# Tuning a minibinder against a DUF2188 protein

The target is a DUF2188 domain-containing protein from Natrialbaceae, possibly just one domain of it.

Target sequence: MPDSDDTEYEWEVMVTADVEHTPRVTADSPDDAEDEAAEYIREEYGATPENVTHETELSDGRHQVCVWAERHFYPTATEATEADALEAAKEEVQREHSVQTSDIRGTSARKIREVPA

Starting binder, 92 residues: RLEELRRRARGMPERDRRDMERVIDFARDNGVPDEVVDLIDLVIANYLGEIDIADETEERIEEVSRSNDDFAIHYTLSNLMILIARLKRARR

The predicted pose of the binder on its target:
Amino acid sequence: MPDSDDTEYEWEVMVTADVEHTPRVTADSPDDAEDEAAEYIREEYGATPENVTHETELSDGRHQVCVWAERHFYPTATEATEADALEAAKEEVQREHSVQTSDIRGTSARKIREVPA
Amino acid sequence: RLEELRRRARGMPERDRRDMERVIDFARDNGVPDEVVDLIDLVIANYLGEIDIADETEERIEEVSRSNDDFAIHYTLSNLMILIARLKRARR
């Protein structure tokens, strides 16, 4: 039988996903709370807010705001093929950030190095 | 040009300088287009007080992010977004 190439590589994968955040912010109005929440997401995650909706004012006077933002994650994966690396990376992001499959917008990978056997 | 920006970044507060130096080193090592280098320049200039257009800079970062899907560009832009948002909060 011919030998199979089972060489593994380390891959760097960009996973792009829509992620829901529900920050609680101090603000003078629902509109100001939306602006404050959007800036919190920009500063905390470097992400672009896509949808910002005031949800409610809490009993302590803070505002709960729903922010959907497109986020980019950069997991690494060690696999023999790009396809397996993409799948492993998606699974890691979904698990670590509670992202649904339907919220994943895209993936792309680049090979970093061959992993010694 | 990135090395000149690295020198100018020395005028930023210590924590922000370290973060910017990492951004610049990453951009050099991975090769980002001039459009992204211009954004690095703008963030530094805002930090140094040479210009005061943090909101516009934020919008431009978002515009470039929407028109690109390159790995190195998104990584760089995400870090620039963090820095400019941090500056906006500090200046309130």

Binder helix 5 supplies most of the interface. Its F71, H74 and Y75 meet the target's strands and loop residue Y74, while positions 81 to 89 follow an acidic target helix carrying E39, R42 and E43. From helix 4, binder E58 and E62 pair with target R42, and from helix 2, N30 reaches target R110.

All structures and binding effects here are model predictions, not experimental findings. Each mutant is built on and compared with the template, the best design so far.

## 1. E58Q/S65I/I82R

Is this mutant affinity-enhancing, affinity-reducing or neutral?

Prediction: Neutral, so the template stays. Q58 trades a salt bridge to target R42 for a hydrogen bond to E39, formerly a like-charged neighbour. R82 keeps isoleucine's packing on target Y45 and G46 and adds a hydrogen bond to the E43 backbone. I65 only grazes the target. Elsewhere, new salt bridges form, but binder K88 nears target R42, so gains and costs may cancel.

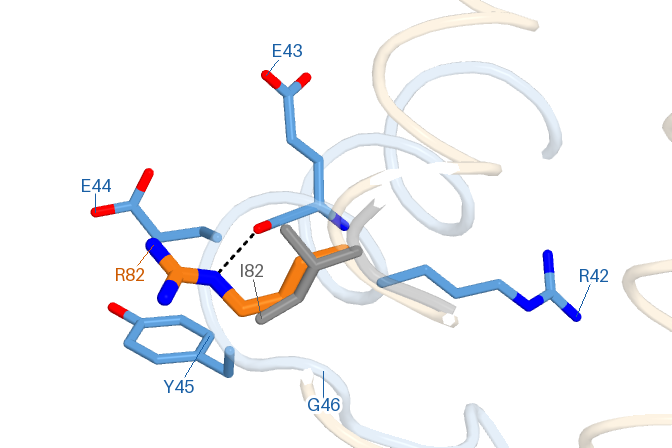
I82R beside target R42 to G46, with the old side chain gray, the new one orange and target residues blue. Only one of the repeated predictions is pictured each time, with dashes for its possible hydrogen bonds; only those that persist from model to model count as bonds in the text.

## 2. R92E

Is R92E harmful or helpful to the complex?

Prediction: Harmful. The binder's terminal arginine only brushes target E39, but glutamate puts a negative charge near target E36, and binder R86 stops packing on E43. Repulsion from the acidic helix is the likely cause.

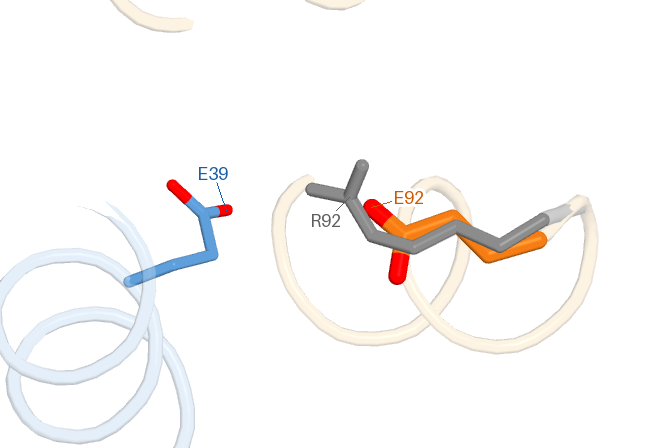
R92E with target E39.

## 3. F71Y/R86V/K88R

Would these changes tighten or loosen the grip on the target?

Prediction: Loosen it greatly, leaving no reliable binding mode. In the template, F71 nestles among target E12, V13, M14, Y74 and R110, R86 rests on E43, and K88 pairs with E39. An added hydroxyl at 71 or a shorter side chain at 86 could be costly, but no change is isolated.

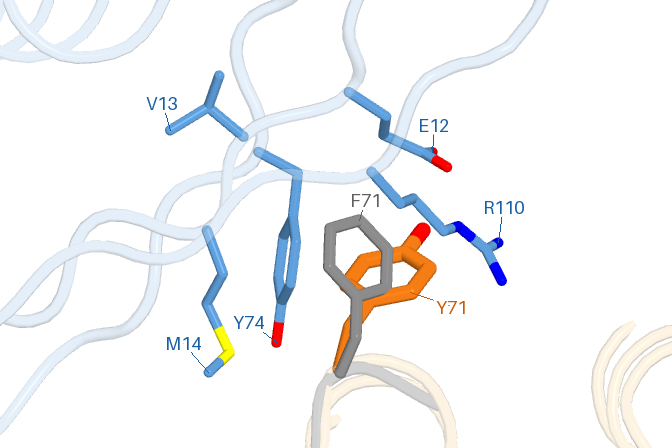
F71Y overlaid on the template's pose, with target E12, V13, M14, Y74 and R110.

## 4. I82Y

Suppose I82Y were introduced. What would happen to binding?

Prediction: It would probably weaken sharply, with no dependable placement on the target. I82 lies against target Y45 and G46. Since mutant 1 accommodates a long, flexible arginine here, the trouble may be the ring's width and rigidity.

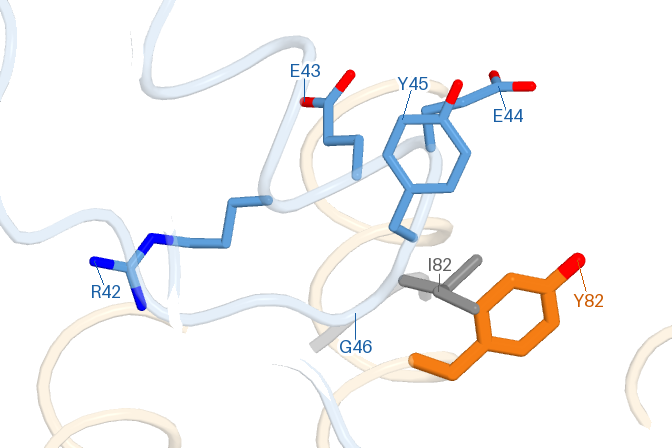
I82Y with target R42 to G46.

## 5. M81L

In what direction, if any, would M81L move binding?

Prediction: It stays about level, and M81 is retained. Leucine covers target R42 and G46 as methionine does, and also touches A47. Either medium-sized hydrophobic side chain seems to suffice.

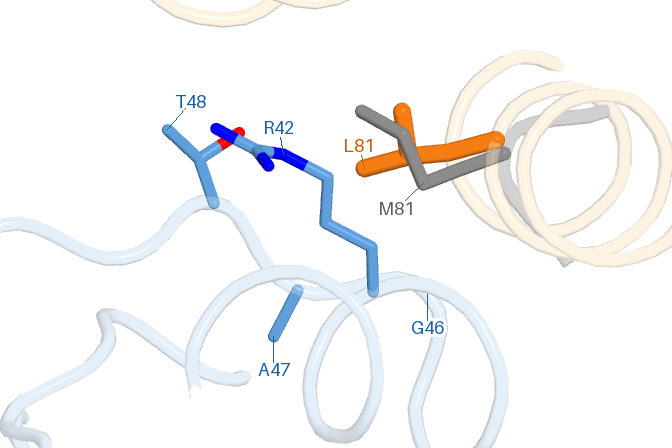
M81L with target R42, G46, A47 and T48.

## 6. M81L/A85I/K88R

Is this variant best classed as affinity-enhancing, affinity-reducing or neutral?

Prediction: Strongly affinity-reducing, and no convincing complex forms. M81L alone is neutral, which points to the other changes or the combination. A85 sits against target R42 and E43, where branched isoleucine may not fit. K88R keeps the charge facing target E39, but cannot be cleared.

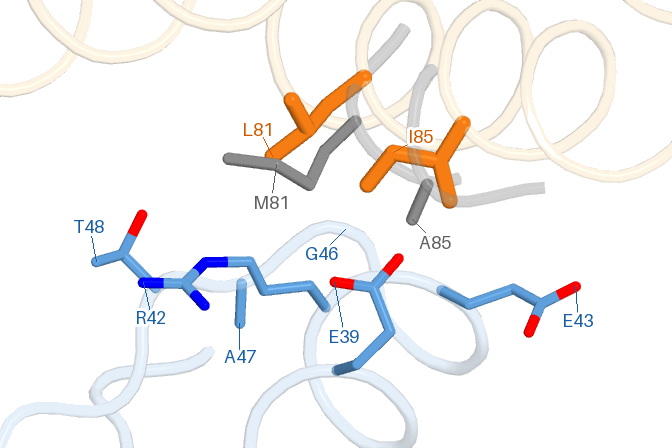
A85I and M81L with target E39, R42, E43 and G46 to T48.

## 7. N30E/E62A/R89P

Do these changes harm or help the complex?

Prediction: They harm it severely, and its arrangement becomes uncertain. E62A removes the carboxylate paired with target R42. R89P removes the charge paired with target E43 and may disrupt helix 5. The effect of N30E, facing target R110, cannot be separated from these.

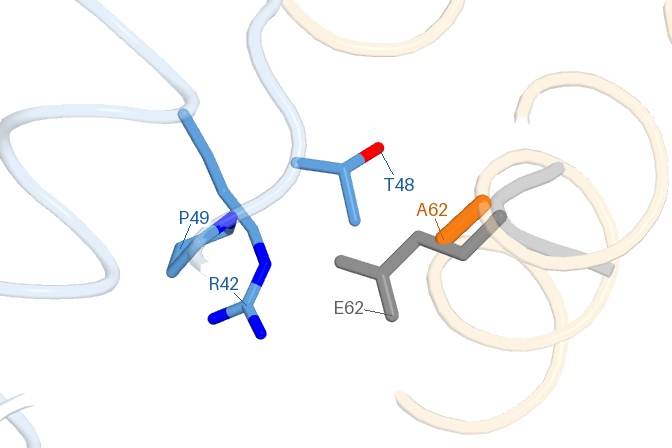
E62A overlaid on the template's pose, with target R42, T48 and P49.

## 8. F71V

Would F71V tighten or loosen the grip?

Prediction: Loosen it drastically, with no trustworthy pose remaining. Valine is hydrophobic but probably too short to span the surface that phenylalanine covers, from target M14 to Y74 and R110. This single change suggests that the ring is an anchor.

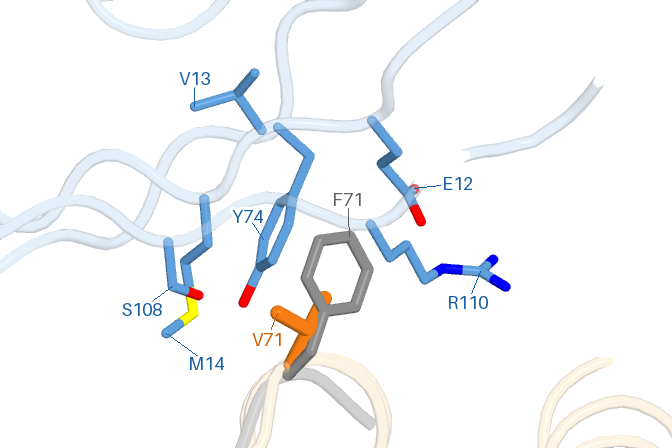
F71V with target E12, V13, M14, Y74, S108 and R110.

## 9. N30D/E58Q/I82R

Suppose the binder carried these changes. How would it bind?

Prediction: It would likely improve, and this mutant becomes the template. D30 turns a hydrogen bond with target R110 into a salt bridge. Q58 again hydrogen-bonds to target E39 and R82 to the E43 backbone, while binder R86 and R89 gain salt bridges to E43 and E36. Mutant 1 shares two of these changes, so the advantage could come from adding N30D, omitting S65I, or both.

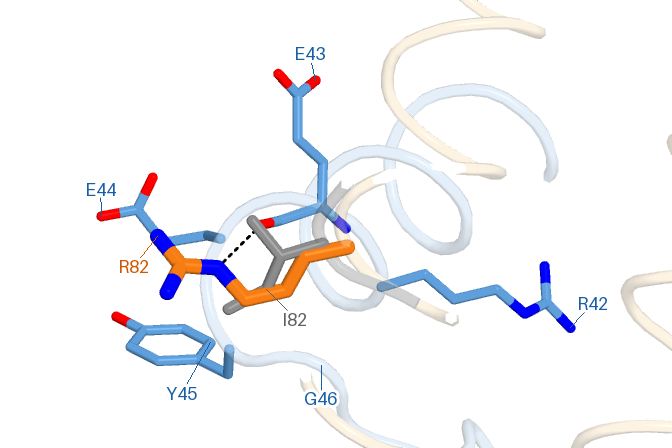
I82R with target R42 to G46.

## 10. A45S/S65I/R82I

Which way, if any, would these changes move binding?

Prediction: Far downward. Returning to I82 keeps the packing on target Y45 and G46 but gives up the contacts with E43. Binder R86 also loses its salt bridge to E43, and R89 its packing on target E39 and Y40. I65 merely skims the target, and binder position 45, in helix 3, makes no lasting contact. A weaker hold on the acidic helix may contribute, though the blame cannot be divided.

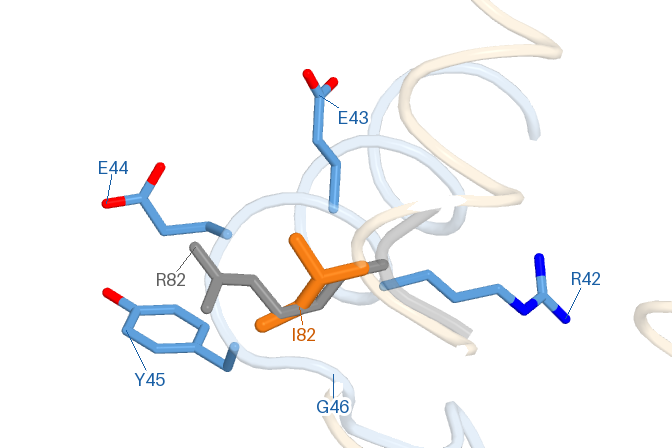
R82I with target R42 to G46.

## 11. Q58Y/Y75W/R82N

Is this combination affinity-enhancing, affinity-reducing or neutral?

Prediction: Markedly affinity-reducing, without a well-defined complex. Larger rings replace Q58, the partner of target E39, and Y75, which lies against target Y74. Asparagine at 82 probably falls short of the target's E43 backbone. Crowding and lost reach are both plausible.

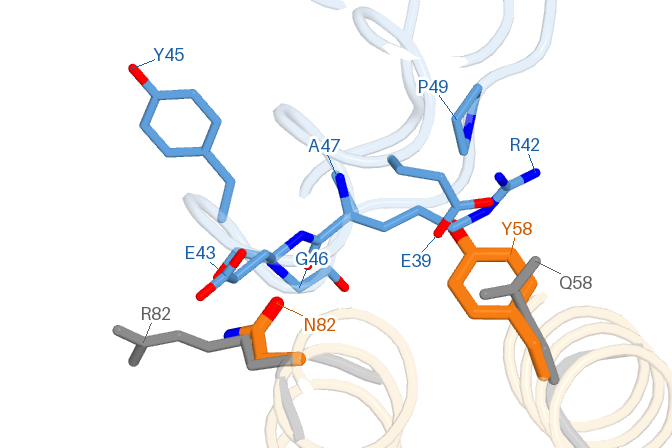
Q58Y and R82N overlaid on the template's pose, with target E39, R42, E43, Y45 and G46.

## 12. H74V/M81Y/R86N

Is this mutant harmful or helpful to the complex?

Prediction: Very harmful, and the binder finds no clear position. Valine cannot reproduce binder H74's hydrogen bond to target H72, and neutral N86 cannot form a salt bridge with target E43. Tyrosine at 81 may also crowd target G46. Any of these could be responsible.

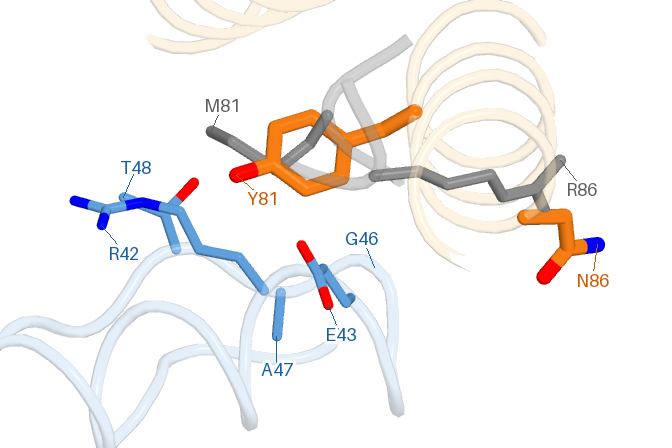
M81Y and R86N with target R42, E43 and G46 to T48.

## 13. S78D

Would S78D tighten or loosen the hold on the target?

Prediction: Tighten it, so D78 joins the template. Serine in this part of helix 5 hardly reaches target G46, whereas aspartate hydrogen-bonds to target H72 and Y74. Binder H74 also gains a backbone hydrogen bond with target Y74. The short carboxylate apparently finds polar partners that serine misses, despite the target's overall acidity.

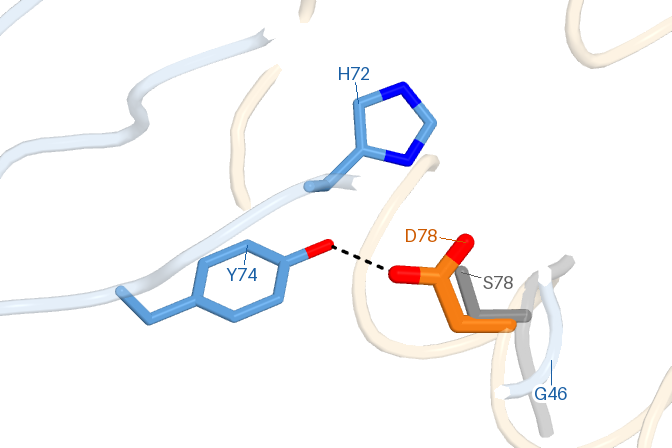
S78D with target G46, H72 and Y74.

## 14. D78E/R82I/A85R

Suppose these changes were made together. What would happen to binding?

Prediction: It would probably weaken a great deal, with no credible docking. Glutamate's extra carbon may misalign the hydrogen bonds to target H72 and Y74, and I82 lacks arginine's means of bonding to E43. R85 puts bulk and positive charge beside target R42. Their separate effects are unknown.

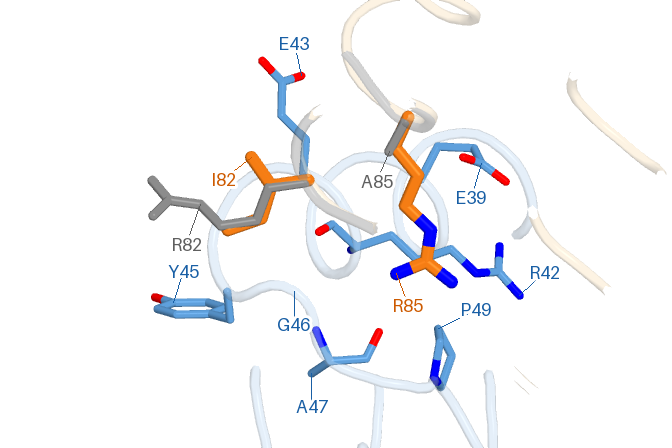
A85R and R82I overlaid on the template's pose, with target E39, R42, E43, Y45 and G46.

## 15. E62R/R86T/R89Q

In what direction, if any, would this mutant shift binding?

Prediction: Steeply downward, leaving the pose unresolved. E62R sets a positive charge opposite target R42, while R86T and R89Q remove the charges paired with target E43 and E36. Together they probably dismantle the charge matching along this helix.

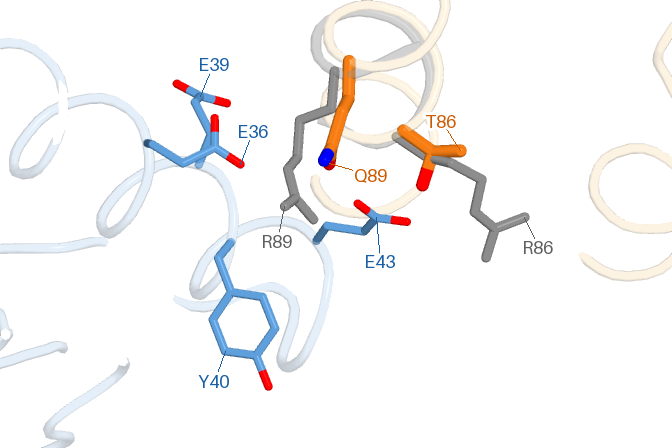
R89Q and R86T overlaid on the template's pose, with target E36, E39, Y40 and E43.

## 16. E62T/M81F/R89H

Would this variant be affinity-enhancing, affinity-reducing or neutral?

Prediction: Heavily affinity-reducing, with no settled binding mode. Threonine lacks the charge for target R42, and phenylalanine brings a rigid ring toward G46. Histidine, shorter and mostly uncharged, is unlikely to bridge target E36 and E43 as R89 does. None is tested alone.

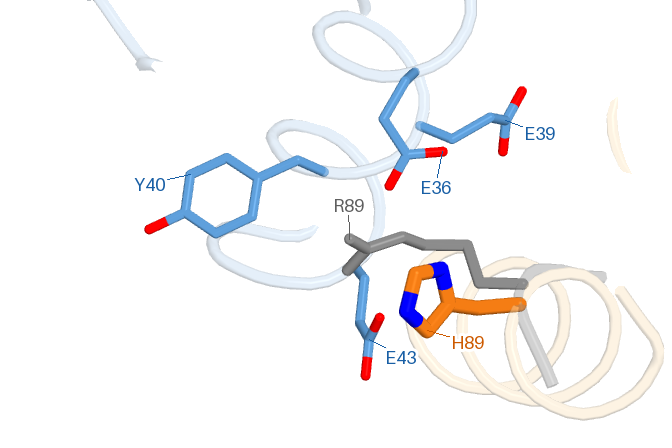
R89H overlaid on the template's pose, with target E36, E39, Y40 and E43.

## What the target wants

The best design is mutant 13, carrying N30D/E58Q/S78D/I82R. It is predicted to bind far better than the start, with a confidently modelled interface.

Final binder: RLEELRRRARGMPERDRRDMERVIDFARDDGVPDEVVDLIDLVIANYLGEIDIADETQERIEEVSRSNDDFAIHYTLDNLMRLIARLKRARR

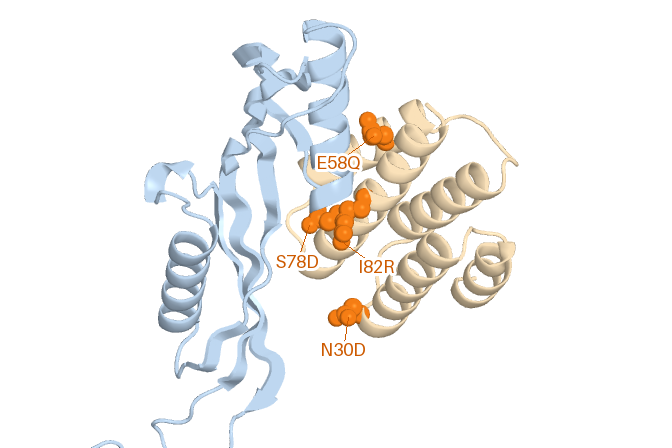
The final complex, target pale blue and binder pale orange, with side chains that differ from the start as orange spheres.

At the target's strands and adjoining loop, the predictions favor phenylalanine at binder position 71 and aspartate at 78, each supported by a single-change mutant. Binder H74 and Y75 add packing and hydrogen bonds there, and D30 pairs with target R110.

Along the acidic helix, they favor long, positive side chains at binder positions 82, 86, 88, 89 and 92, with glutamate at 62 for target R42 and neutral glutamine at 58 beside E39. Position 81 takes methionine or leucine, and 85 probably needs to stay small. Much of this rests on combined changes and is less certain.

The clearest things to avoid are valine at 71, tyrosine at 82 and glutamate at 92. Mutants with rings at 81, bulk at 85 or lost salt bridges at 62, 86 and 89 are also predicted to fare poorly, though always alongside other changes.